Designing a minibinder for a Roadblock/LAMTOR2 domain

A loop isoleucine, surrounded by acidic side chains, marks this site on the Roadblock/LAMTOR2 domain-containing protein of Candidatus Manganitrophaceae bacterium.

Target sequence: MTFQEHMDDVVKRVDGLAGAAIADSDGIIVEEYTNDTAVDLSMLVAEYGTLWSVAKQAGLACELGTASEFTIFTDKSILVLRMIKTGYFIVFVIHSEKSFGKARFYARIVAEDLVESLGL

Starting 84-residue minibinder: NNPTFDEMRDILAKNPDAIAELKKELKGYQAELRGLRKRLAAAKDAGDESEVTAASKELPEVHLKAIRAQRVYWHASRVALALQ

Predicted starting complex, target first:
């Protein structure tokens, strides 16, 4: 199942989904899905993708292991970032707090399925 | 080396479509990478080692172009935001 096929289903189930992307550690989009054109996924993955290295260093220093997920609540949106494998991550952007649980669940499901199908 | 803030400001002032053009270039490289990843996957499934080698050599070259395009797009976008 492709990223687009996953997202066609997810957008029906997650109210307020504005966009989603898969990117590498250099902030380059591999796959993207845009529902709200005001969301600039290219800028988003470049900016928020930098969090992985910071969290990795903090986890090493605190002996808490490797970060696998971020949830970021802003005054406009909720971001769910999830590691697919070393060097790749998925992000969901949602505008509704009520959808956070579903967004987090589907981000995990899509990420786990795509490890095999992307040949990553 | 990347343009300074002042250099980028001057570029944006002279070229009102510059950010849109930079995004289009970035999207072009992203599409090229998607195609290369599909080629590599298909070649691996077919056992075509010659094509695996060819696609594997092209990937880093196009990836570097995408990184450079992303950095310029990011920089231009941040300069434009700062000028609002």
């Amino acid at each position: 199942m492709t990223f687009q096929e996953h997202m066609d289903d997810v957008v029906k189930r997650v109210d307020g989904l504005a966009g989603a992307a898969i990117a590498d550690s250099d902030g380059i989009i591999v796959e993207e899905y845009t529902n709200d054109t005001a969301v600039d996924l290219s800028m988003l993955v470049a900016e928020y993708g930098t969090l992985w290295s910071v969290a990795k260093q903090a986890g090493l220093a605190c002996e808490l292991g490797t970060a696998s997920e971020f949830t970021i609540f802003t005054d406009k949106s909720i971001l769910v970032l999830r590691m697919i494998k070393t060097g790749y991550f998925i992000v969901f952007v949602i505008h509704s707090e009520k959808s956070f649980g579903k967004a987090r669940f589907y981000a995990r499901i899509v990420a786990e399925d795509l490890v095999e199908s992307l040949g990553l | 080396n990347n343009p300074t803030f002042d250099e980028m400001r001057d570029i944006l002032a002279k070229n009102p479509d510059a950010i849109a053009e930079l995004k289009k270039e970035l999207k072009g490289y992203q599409a090229e990478l998607r195609g290369l990843r599909k080629r590599l996957a298909a070649a691996k499934d077919a056992g075509d080692e010659s094509e695996v080698t060819a696609a594997s050599k092209e990937l880093p070259e196009v990836h570097l172009k995408a990184i450079r395009a992303q950095r310029v797009y990011w920089h231009a976008s941040r300069v434009a935001l700062a000028l609002q």

The binder's second and third helices face that isoleucine, target I28, and a target helix bearing S42, M43, A46 and E47. All structures here are predicted, and every binding verdict is computed from them rather than measured. Each round mutates the parent sequence, meaning the best binder so far.

1. Problem: Assume L26->H and A66->W are introduced. Is binding predicted to drop? Solution: Yes, steeply. In the parent sequence, L26 on helix 2 grazes target S42 and A66 on helix 3 rests against target I28. The mutant cannot be placed reliably. Tryptophan may crowd the loop, but either mutation could be responsible.

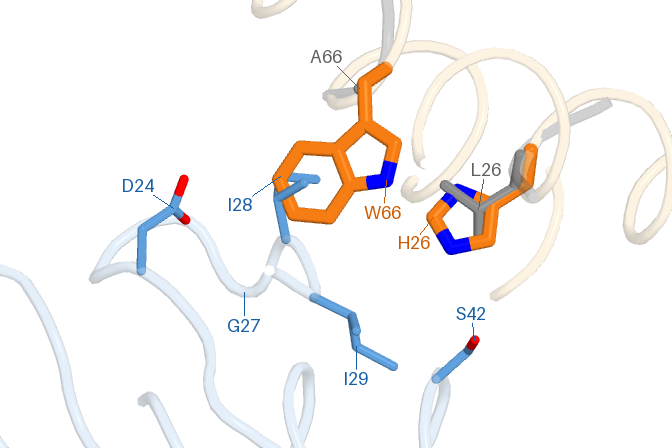
A66->W and L26->H overlaid on the parent pose near target I28 and S42, with old side chains gray, new ones orange and target residues blue. These views use one predicted model apiece and draw its polar contacts as dashes; the text counts only contacts that most of the models share.

2. Problem: True or false: with K23->R, predicted binding falls below that of the parent sequence. Solution: False; it stays about level. Either positive side chain reaches from helix 2 to form a salt bridge with target D40. K23 stays.

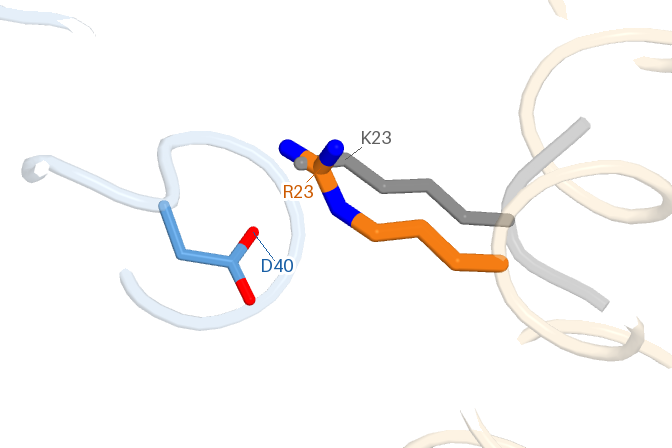
K23->R beside target D40.

3. Problem: Would leaving R78->V off the panel mean missing a better binder? Solution: No, predicted binding declines sharply. R78 on helix 3 pairs with the negative charge of target E47. Short, neutral valine cannot, which may explain why no dependable pose emerges.

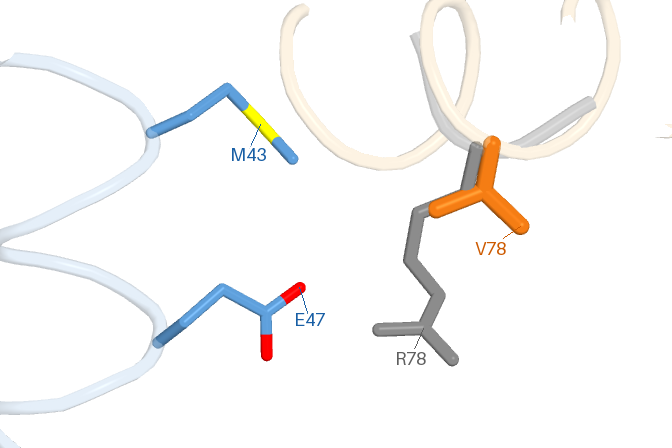
R78->V overlaid on the parent pose near target M43 and E47.

4. Problem: Is L26->N a help, a hindrance or neither? Solution: A large predicted hindrance, leaving the binder's placement uncertain. Leucine's faint contact with target S42 hardly explains this. It may instead support the binder's own helices, a job poorly suited to polar asparagine.

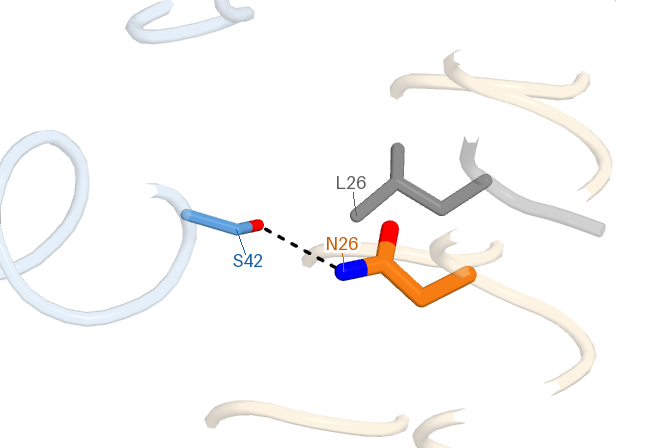
L26->N beside target S42.

5. Problem: Do H63->L and R78->I bring stronger binding? Solution: No, predicted binding weakens greatly. H63 on helix 3 hydrogen-bonds to target D24 and leans on target D26, while R78 bridges to target E47. Hydrocarbon replacements cannot make those polar bonds, and the mutant has no trustworthy pose. Given round 3, losing R78 could suffice.

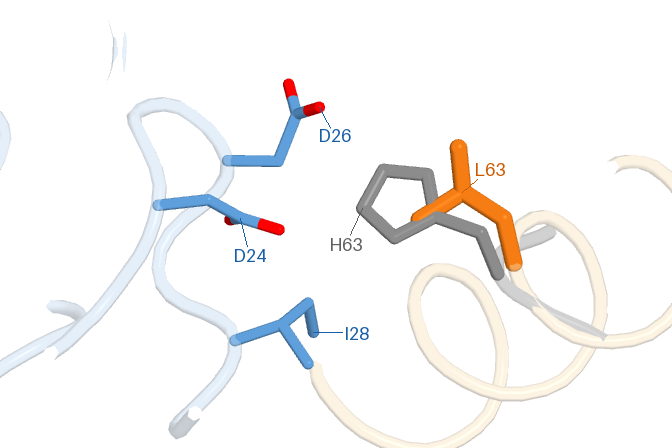
H63->L overlaid on the parent pose near target D24, D26 and I28.

6. Problem: Assume W74->Q is introduced. Is binding predicted to drop? Solution: No, it is predicted to rise, and Q74 joins the parent sequence. Tryptophan on helix 3 lies against target M43 and E47, hydrogen-bonding to the latter. Glutamine keeps that bond and touches target M43 and A46. A slimmer polar group may fit this partly charged surface more easily.

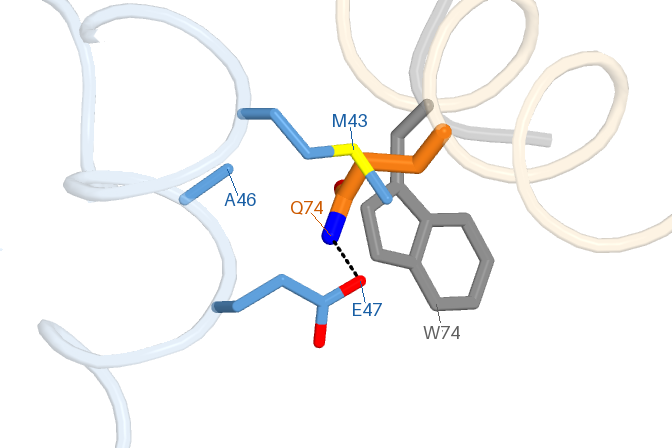
W74->Q with target M43, A46 and E47.

7. Problem: True or false: K27->E with R37->E lowers predicted binding. Solution: True, by a wide margin. On helix 2, K27 forms a salt bridge with target E32 and a hydrogen bond with target S42, while R37 rests on target V30. Neither glutamate holds a lasting contact, plausibly because the acidic surface repels them.

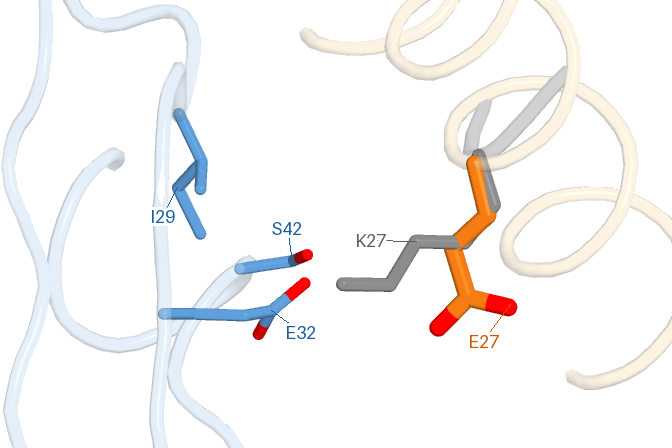
K27->E with target I29, E32 and S42.

8. Problem: Would skipping A66->L mean missing a better binder? Solution: No, predicted binding is far weaker. Leucine touches target I28 as alanine does, but binder Q70 shifts its hydrogen bond from the backbone of target D26 to that of target S42. The added bulk probably disturbs a close fit.

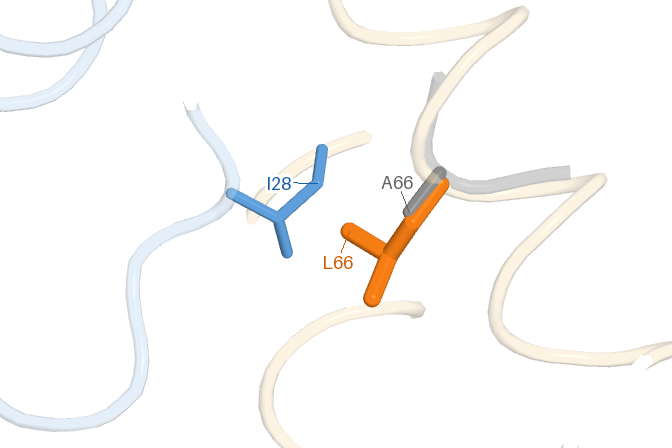
A66->L beside target I28.

9. Problem: What is the verdict on Y73->L: help, hindrance or neither? Solution: A predicted hindrance. Tyrosine on helix 3 touches and hydrogen-bonds to target D40, whereas leucine meets target M43. New hydrogen bonds, from binder Q30 to target S42 and binder Q74 to the target A46 backbone, apparently fail to compensate.

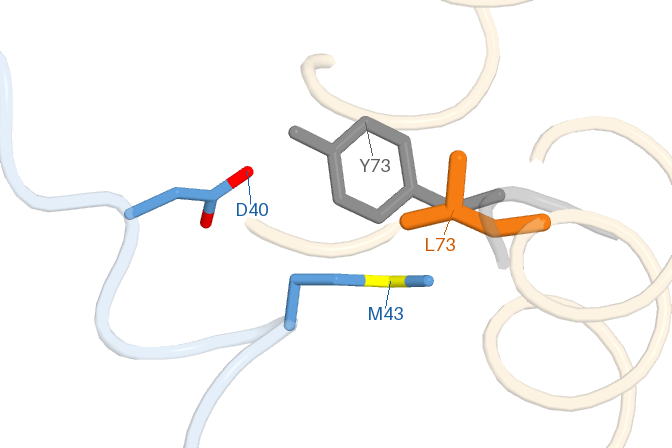
Y73->L with target D40 and M43.

10. Problem: Do R34->K and Q70->F strengthen binding? Solution: No, predicted binding weakens greatly. On helix 2, lysine preserves arginine's salt bridge with target E31. On helix 3, phenylalanine still touches target A46 but loses glutamine's contact with target I28 and hydrogen bond to the target D26 backbone. F70 is the likelier cause, though it is not tested alone.

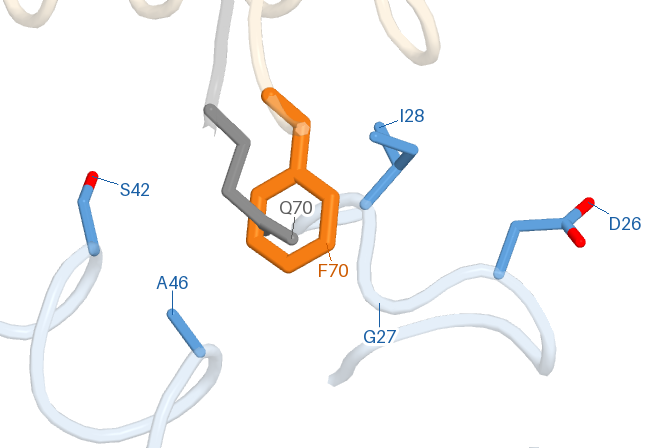
Q70->F with target D26, I28 and A46.

11. Problem: Assume R37->Y and Y73->A are introduced. Is binding predicted to drop? Solution: Yes, severely, and no reliable pose remains. In the parent sequence, R37 lies on target V30 and Y73 bonds to target D40. Alanine cannot supply that bond, echoing round 9, but the two effects cannot be separated.

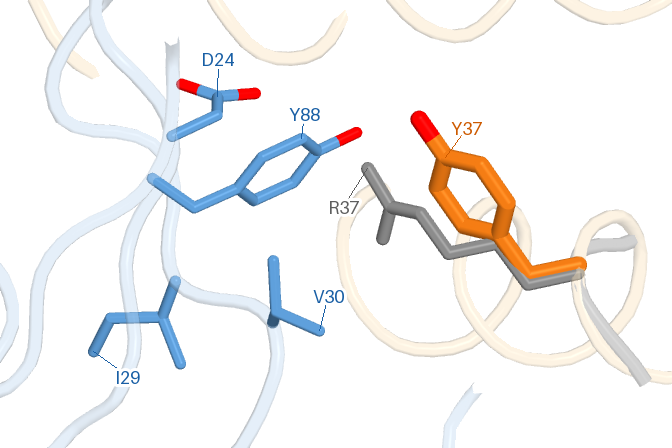
R37->Y overlaid on the parent pose near target D24, I29, V30 and Y88.

12. Problem: True or false: K23->H with I67->V lowers predicted binding. Solution: False; it improves, and both mutations carry forward. H23 trades the salt bridge with target D40 for packing and a hydrogen bond at target S42. The smaller V67 on helix 3 retains contact with target D26 and I28, and binder R34 gains a hydrogen bond to the target V30 backbone. Neither mutation can claim sole credit.

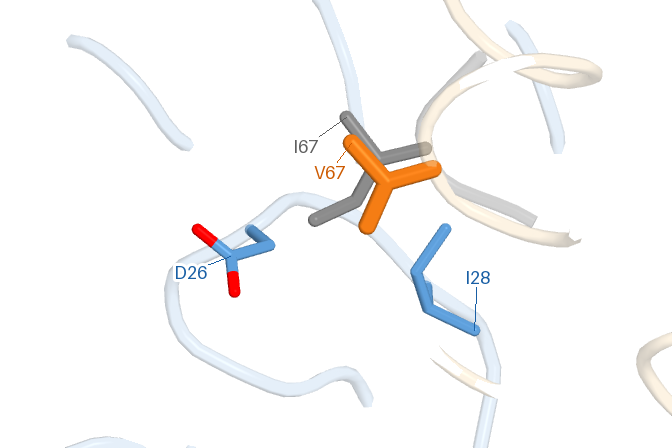
I67->V with target D26 and I28.

13. Problem: Would omitting Q74->R mean missing a better binder? Solution: No, predicted binding is about the same, so Q74 stays. Arginine turns the hydrogen bond with target E47 into a salt bridge and still touches target M43. Binder Q30 gains contact with target I29 while binder K27 loses its bond to target S42, so the changes may cancel.

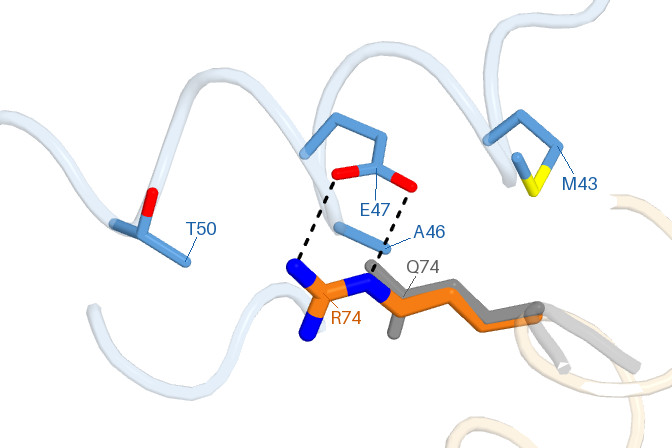
Q74->R with target M43, A46, E47 and T50.

14. Problem: Is Q70->I a help, a hindrance or neither? Solution: Neither, by prediction, so Q70 stays. Isoleucine gives up hydrogen bonds to the target G27 and S42 backbones but nestles against target I28, S42 and A46. Compact hydrophobic packing seems able to substitute for those bonds.

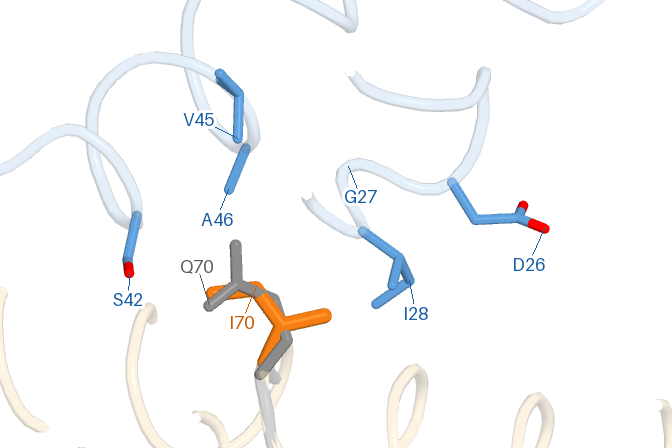
Q70->I with target G27, I28, S42 and A46.

15. Problem: Does Q30->E bring stronger binding than the parent sequence? Solution: Yes, stronger binding is predicted, and E30 is kept. Glutamine on helix 2 only skims the surface, whereas glutamate settles against target I28 and I29 and hydrogen-bonds to the latter's backbone. This apparently outweighs the like charge of nearby target E32 and the loss of hydrogen bonds from binder K27 and R34.

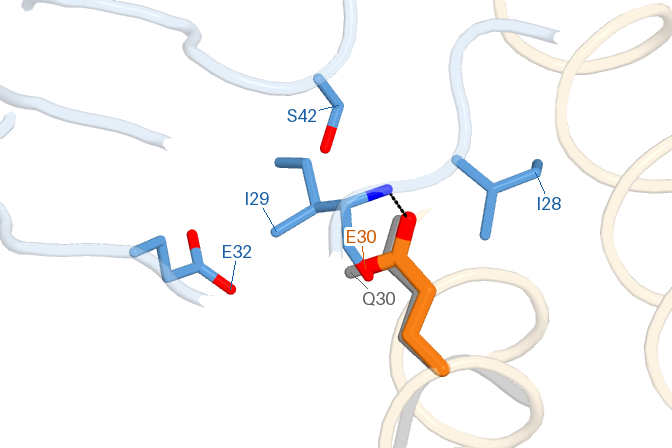
Q30->E with target I28, I29, E32 and S42.

16. Problem: Assume K27->F and R71->S are introduced. Is binding predicted to drop? Solution: Yes, it is. F27 merely brushes target E32 and S42, losing lysine's salt bridge to the former. On helix 3, S71 loses arginine's hydrogen bond to the target D26 backbone and finds no stable partner. Either loss could matter.

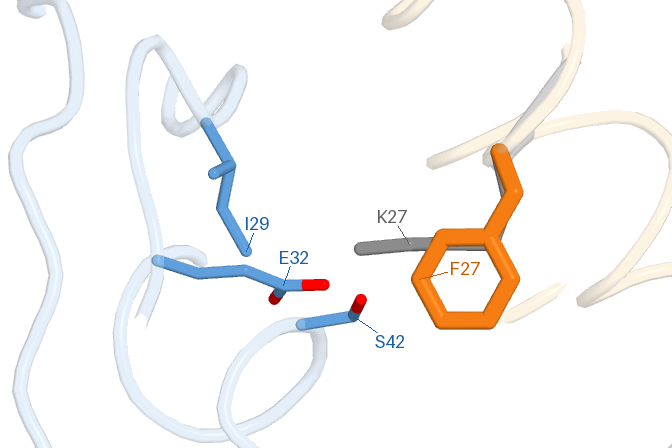
K27->F with target I29, E32 and S42.

17. Problem: True or false: S77->K lowers predicted binding. Solution: False; it holds about level, and S77 stays. Lysine on helix 3 keeps serine's contact with target M43 and adds a salt bridge to target D40. Binder Y73 loses contact with target M43, perhaps offsetting the gain.

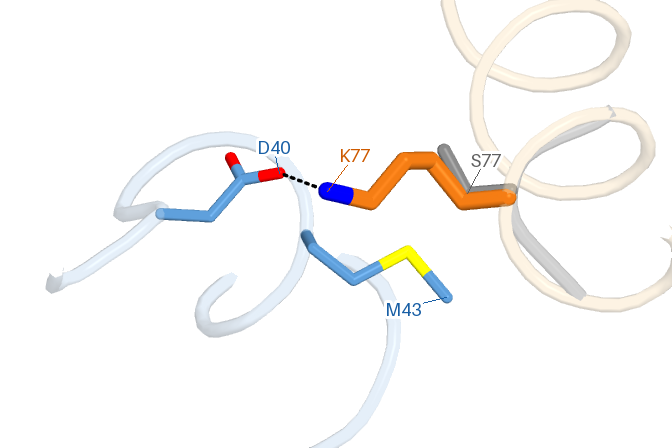
S77->K with target D40 and M43.

The best design carries K23->H, Q30->E, I67->V and W74->Q. Its interface is confidently modelled, and it is predicted to bind far better than the start.

Final sequence: NNPTFDEMRDILAKNPDAIAELHKELKGYEAELRGLRKRLAAAKDAGDESEVTAASKELPEVHLKAVRAQRVYQHASRVALALQ

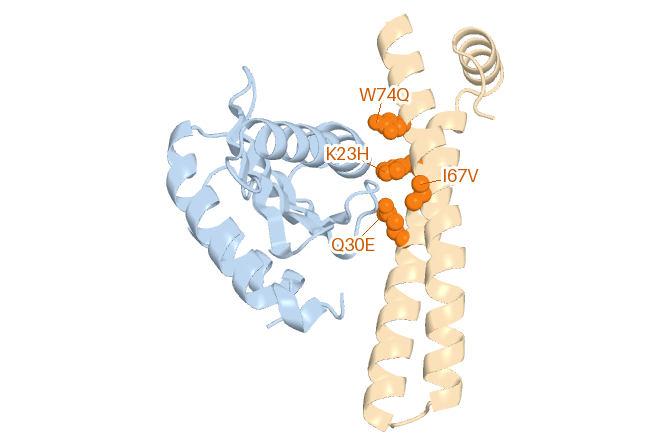
The final complex, with the target pale blue, the binder pale orange and side chains that differ from the start as orange spheres.

What does this target want? The predictions favor compact binder side chains against target I28: alanine at 66, valine or possibly isoleucine at 67, and glutamine or isoleucine at 70. Glutamate at 30 engages the target I29 backbone, and glutamine or arginine at 74 suits target M43 and E47.

Around that center, they favor partners for the acids: binder K27 for target E32, R78 for target E47, Y73 for target D40 and H63 for target D24. Binder H23, R37 and R71 complete the rim, although their value, like that of K27 and H63, is inferred from paired mutations.

The predictions disfavor bulk at 66, a polar replacement for L26, and aliphatic residues at 73 or 78. Less certainly, they disfavor phenylalanine at 70 and acids at 27 and 37. Extra salt bridges from 74 or 77 bring no clear predicted gain.